The binder covered an exposed edge of a β-sheet on its target, a nuclear transport factor 2 family protein from Agromyces. This surface offered a strand backbone to pair with and aromatic side chains flanked by charged residues. The 68-residue minibinder laid its first strand along that edge and set its helix against the neighbouring side chains.

Target sequence: MNRNSTTSEHPVVAKAMEAMAAHDARSLAALFADLGSVEDENERHIGARAIRRWFAATPPIEHELLREYAFGPEVELVARAHGDYPQSPLSFRYRFTIDGERIRTLRISLL

Starting binder sequence: DLNEAYARLEDGKYYPVKILKQEEGEDEITFYLKVEVNGKEYEVEVTKEKNDPDFLYNFFEDIEEKVQ

All structures and binding outcomes described here were computed, and none was measured.

## Step 1: Phe55→Met

Phe55, in the binder's helix, rested against the target's Phe71 before it was swapped for methionine. The predicted effect was negative, and the starting design remained the current lead. The variant could not be placed reliably on the target, so its contacts were unknown. A flexible chain may have been a poor substitute for ring-to-ring packing.

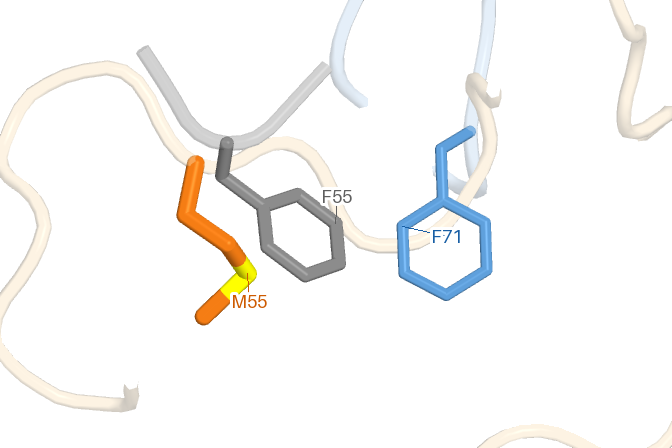
Phe55→Met laid onto the earlier design's pose beside target Phe71, with the old side chain gray, the new one orange and target residues blue. Throughout, dashed lines are the polar contacts of just the one model drawn; a bond that most other predictions lack is treated as absent in the text.

## Step 2: Arg8→Lys

In the binder's first strand, Arg8 packed and formed a salt bridge with target Glu9, hydrogen-bonded to the backbone of target Thr7 and paired backbones with target Glu68. The swap to lysine was predicted to strengthen binding and was carried forward. Lysine kept all these interactions, while binder Leu9 lost contact with target Tyr69. The contacts did not explain the gain.

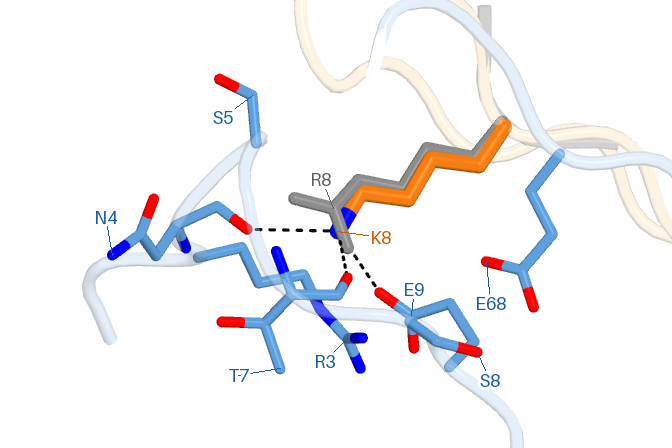
Arg8→Lys with nearby target residues, including Thr7, Glu9 and Glu68.

## Step 3: Ala7→Leu and Asp54→Asn

The binder's Ala7, in the first strand, touched target Tyr69, and its loop residue Asp54 formed salt bridges with target Arg93 and Arg95. With both swapped, the design was far inferior to the current lead by the score. Leu7 still met target Tyr69, but Asn54 only grazed Arg93, and binder Glu10 lost its backbone bond and packing with target Leu66. Disturbed strand pairing may have contributed, though neither swap was isolated.

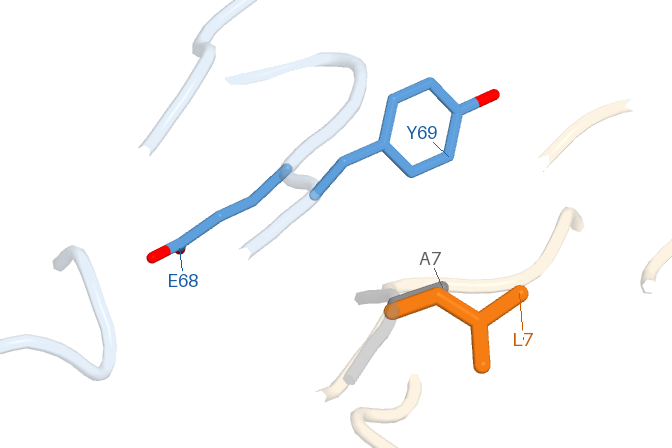
Ala7→Leu beside target Glu68 and Tyr69.

## Step 4: Leu56→Tyr

Leu56 of the binder's helix nestled among target Tyr69, Ala70, Phe71, Glu74 and Val75. The tyrosine variant was expected to be a much weaker binder. No dependable bound arrangement emerged, possibly because the long, rigid ring could not fit where leucine had.

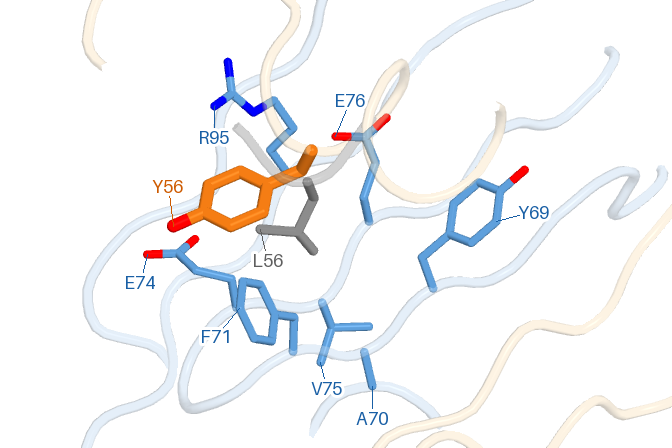
Leu56→Tyr among target residues including Tyr69, Phe71, Glu74 and Val75.

## Step 5: Phe60→Tyr

This swap added a hydroxyl to the binder's helical Phe60, which lay against target Tyr69 and Ala70. The predicted effect was strongly negative. Tyr60 kept both contacts and even hydrogen-bonded to the backbone of Ala70. That bond may not have repaid the cost of taking a polar group out of water.

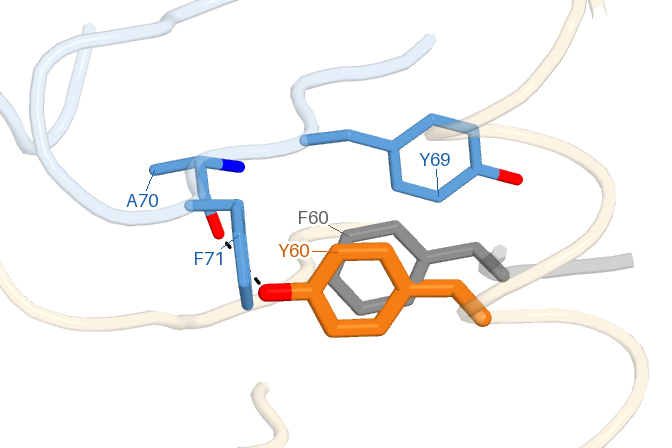
Phe60→Tyr with target Tyr69, Ala70 and Phe71.

## Step 6: Ala7→Leu and Phe59→Met

Before these swaps, binder Ala7 touched target Tyr69 from the strand, and binder Phe59 touched target Phe71 from the helix. Together they were predicted to weaken binding. Met59 stayed on Phe71, whereas Leu7 only brushed target Glu68 and Tyr69. Both designs containing Leu7 had lost ground, hinting that a small residue suited the position, although each carried a second swap.

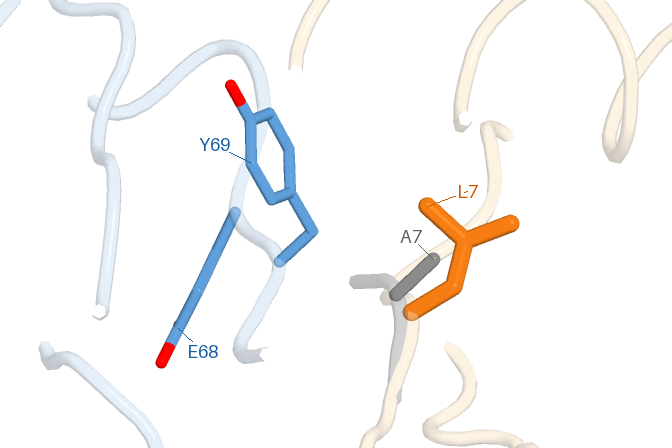
Ala7→Leu near target Glu68 and Tyr69.

## Step 7: Tyr14→Leu

Tyr14, on the binder's second strand, leaned against target Glu9. The leucine variant was superior by the score and became the current lead, now carrying Lys8 and Leu14. Leucine touched the same glutamate, so a ring appeared unnecessary here, but the contacts gave no clear reason for the improvement.

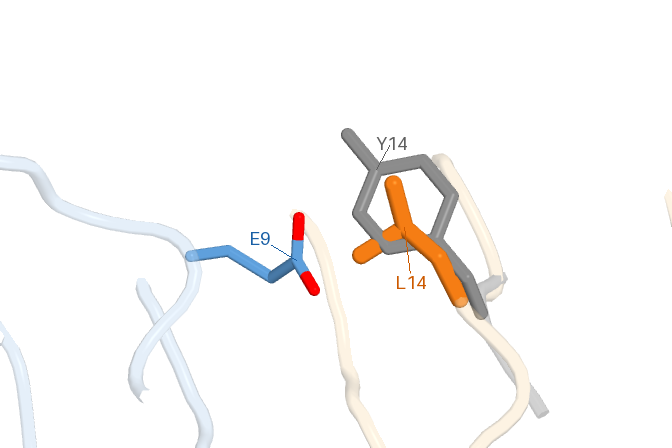
Tyr14→Leu beside target Glu9.

## Step 8: Phe60→His

Histidine replaced the binder's Phe60, which still packed against target Tyr69 and Ala70. This was predicted to weaken binding greatly. The variant had no trustworthy placement on the target. A smaller, more polar ring may have served this nonpolar contact poorly in this design.

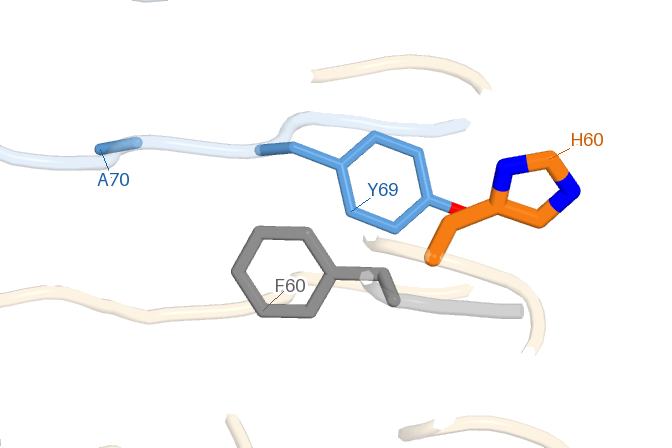
Phe60→His with target Tyr69 and Ala70.

## Step 9: Asp54→Asn and Glu64→Leu

In the current lead, binder Asp54 formed a salt bridge with target Arg93, and the binder's helical Glu64 hydrogen-bonded to target Tyr69. The predicted effect of the pair was positive, and both swaps were carried forward.

Asn54 held Arg93 through a hydrogen bond, Leu64 packed against Tyr69, and binder Glu61 now supplied a hydrogen bond to that tyrosine. Covering the ring while preserving a polar partner plausibly helped, though the credit could not be divided between the swaps.

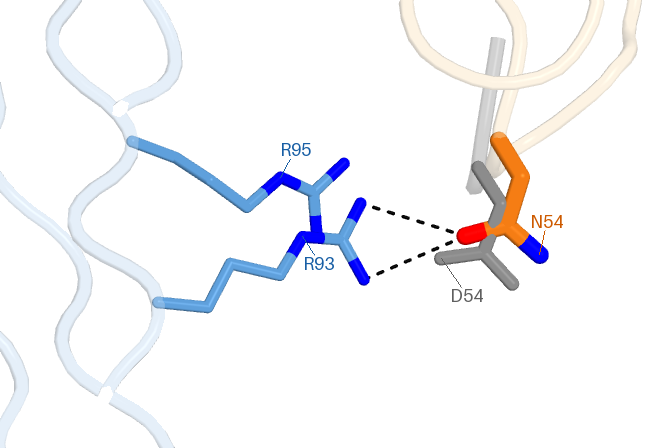
Asp54→Asn near target Arg93 and Arg95.

## Step 10: Tyr57→Glu and Phe60→His

Both swaps fell in the binder's helix, where Tyr57 touched target Arg67 and Phe60 touched target Tyr69 and Ala70. The predicted effect was about neutral, and the current lead stayed.

Glu57 packed against target Tyr69 and formed a salt bridge with target Arg93, but approached the like-charged target Glu76. His60 touched Tyr69 and hydrogen-bonded to the Ala70 backbone. Given step 8, either Glu57 or the swaps adopted in step 9 might have cushioned the histidine.

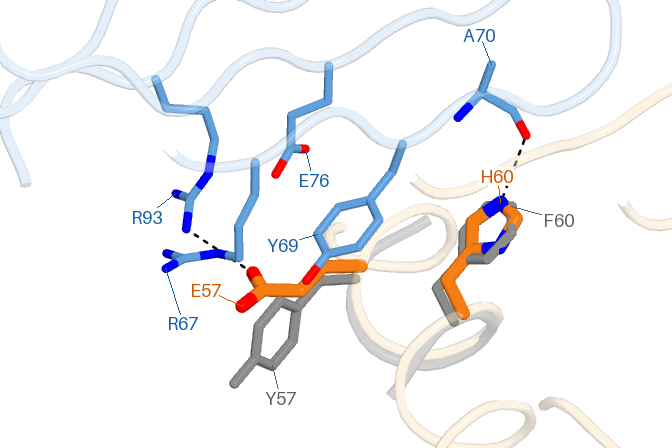
Tyr57→Glu and Phe60→His with target Arg67, Tyr69, Ala70, Glu76 and Arg93.

## Step 11: Lys8→Asn and Leu56→Met

The side chain of binder Lys8 engaged target Glu9 and the Thr7 backbone, while binder Leu56 sat among target Tyr69, Phe71, Glu74, Val75 and Glu76. The double variant was expected to be a far weaker binder.

Asn8 kept the backbone pairing with target Glu68 but lost the Glu9 salt bridge and the Thr7 bond, consistent with its shorter, uncharged side chain. Met56 traded target Val75 for Ala70, and binder Glu10 lost its backbone bond to target Leu66. Either swap could have been responsible.

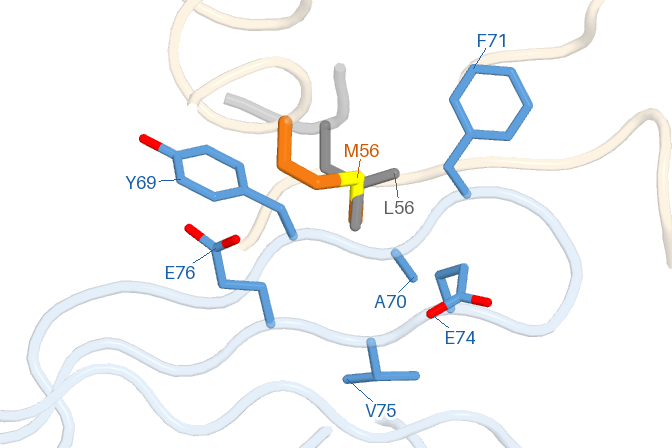
Leu56→Met among target Tyr69, Ala70, Phe71, Glu74, Val75 and Glu76.

## Step 12: Phe60→His

Binder Phe60, lying on target Tyr69 and Ala70, was swapped alone in the lead containing Asn54 and Leu64. By the score, the result was far inferior. His60 touched Tyr69 and bonded to the Ala70 backbone, but the binder shifted and its Leu64 left Tyr69. The step 9 swaps were therefore not enough to accommodate histidine, which pointed to Glu57 as the compensation in step 10.

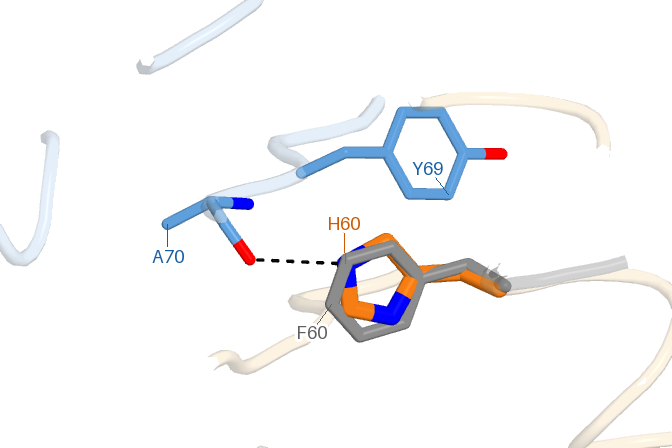
Phe60→His beside target Tyr69 and Ala70.

## Step 13: Tyr57→Glu

Binder Tyr57, which rested on target Arg67, was the only residue swapped. Predicted binding was essentially unchanged, and the swap was not kept. Glu57 again met target Tyr69 and paired with target Arg93. That salt bridge may have been offset by repulsion from target Glu76 and by binder Glu61 and Leu64 losing their Tyr69 contacts.

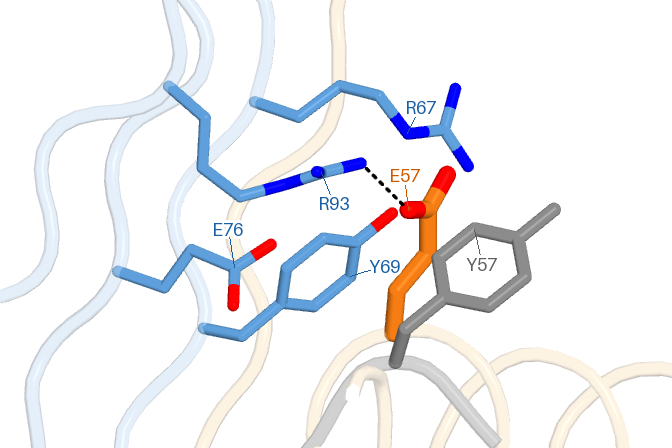
Tyr57→Glu with target Arg67, Tyr69, Glu76 and Arg93.

## Step 14: Tyr6→Arg

Tyr6, in the binder's first strand, packed against target Glu9, Glu68 and Ala70. It also hydrogen-bonded to Glu68 and the backbone of target His10, and paired backbones with Ala70. Arginine had a strongly negative predicted effect. It kept the Ala70 contacts and formed a salt bridge with Glu68, but lost Glu9 and His10. Charge pairing apparently could not replace the fit of the ring and its hydroxyl.

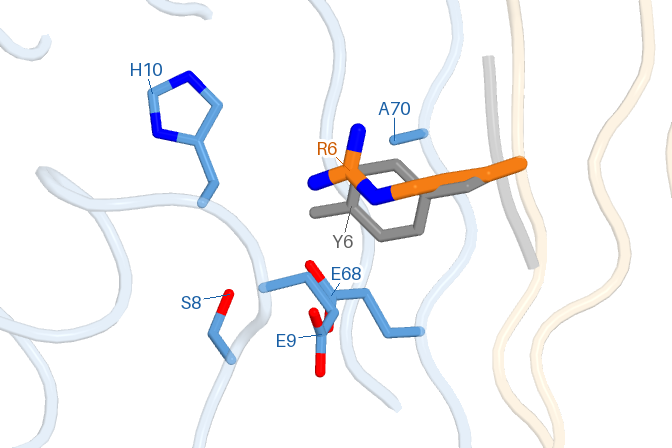
Tyr6→Arg with target Ser8, Glu9, His10, Glu68 and Ala70.

## Step 15: Leu2→Asp and Tyr57→Glu

Leu2, near the binder's amino terminus, only skimmed target Phe71, Gly72 and Pro73, while binder Tyr57 touched target Arg67. The variant was about level with the current lead by the score and was not adopted. Asp2 remained peripheral. Glu57 touched target Tyr69 and formed salt bridges with target Arg67 and Arg93, a benefit perhaps cancelled by nearby target Glu76.

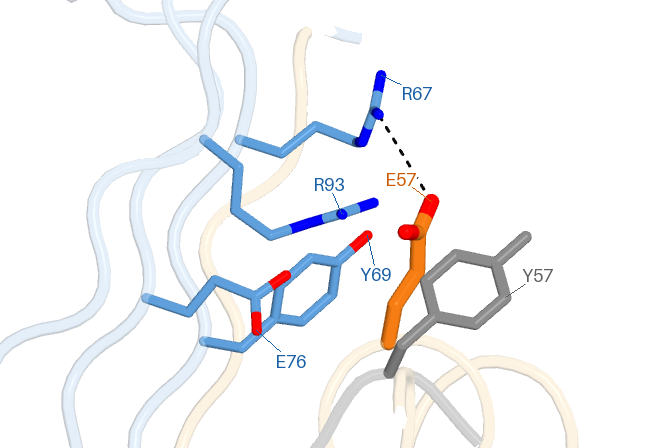
Tyr57→Glu near target Arg67, Tyr69, Glu76 and Arg93.

## Step 16: Ile19→Val and Phe60→His

Ile19, on the binder's second strand, touched target Phe71, and binder Phe60 covered target Tyr69 and Ala70. Swapping both was predicted to weaken binding sharply. Val19 still reached Phe71, but His60 lost Ala70, and binder Leu56 and Leu64 came away from Tyr69. Histidine was the likelier cause, since it had produced a large loss alone.

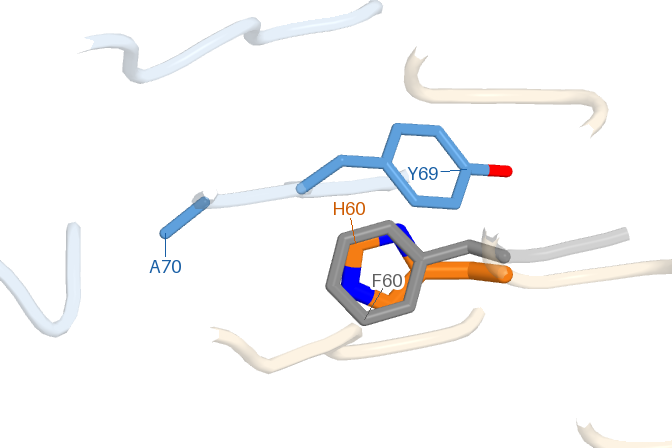
Phe60→His near target Tyr69 and Ala70.

## The final design

The best design was the lead from step 9, carrying Arg8→Lys, Tyr14→Leu, Asp54→Asn and Glu64→Leu. It was expected to be a far stronger binder than the start, and its interface was modelled with confidence.

Final binder sequence: DLNEAYAKLEDGKLYPVKILKQEEGEDEITFYLKVEVNGKEYEVEVTKEKNDPNFLYNFFEDILEKVQ

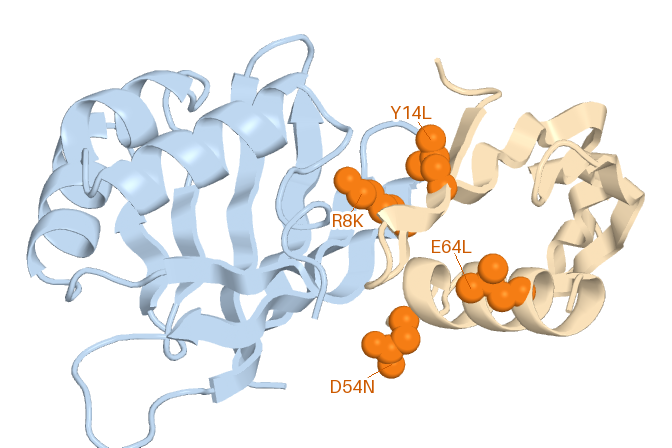
The whole final complex, with the target pale blue, the binder pale orange and the side chains that differ from the start as orange spheres.

## What this target wanted

The predictions favored a binder strand whose positions 6, 8 and 10 paired with the backbones of target Ala70, Glu68 and Leu66. Along it, they favored tyrosine at 6, probably a small residue at 7, and lysine at 8 to reach target Glu9. Leucine at binder position 14 outperformed tyrosine beside that same glutamate.

They also favored nonpolar cover for the target's aromatic rings. Binder Ala5, Ile19, Phe31, Phe55 and Phe59 surrounded target Phe71, binder Phe60 and Leu64 covered target Tyr69, and binder Leu56 spanned both. Binder Asn54 and Glu61 added hydrogen bonds to target Arg93 and Tyr69, although Asn54 and Leu64 showed a benefit only as a pair.

Binder positions 2 and 57 tolerated acidic residues without gain. The predictions argued against arginine at 6, methionine at 55, tyrosine at 56 and polar rings at 60, where histidine was tolerated only alongside Glu57. A new hydrogen bond or salt bridge was not, by itself, a reason to give up a well-packed side chain.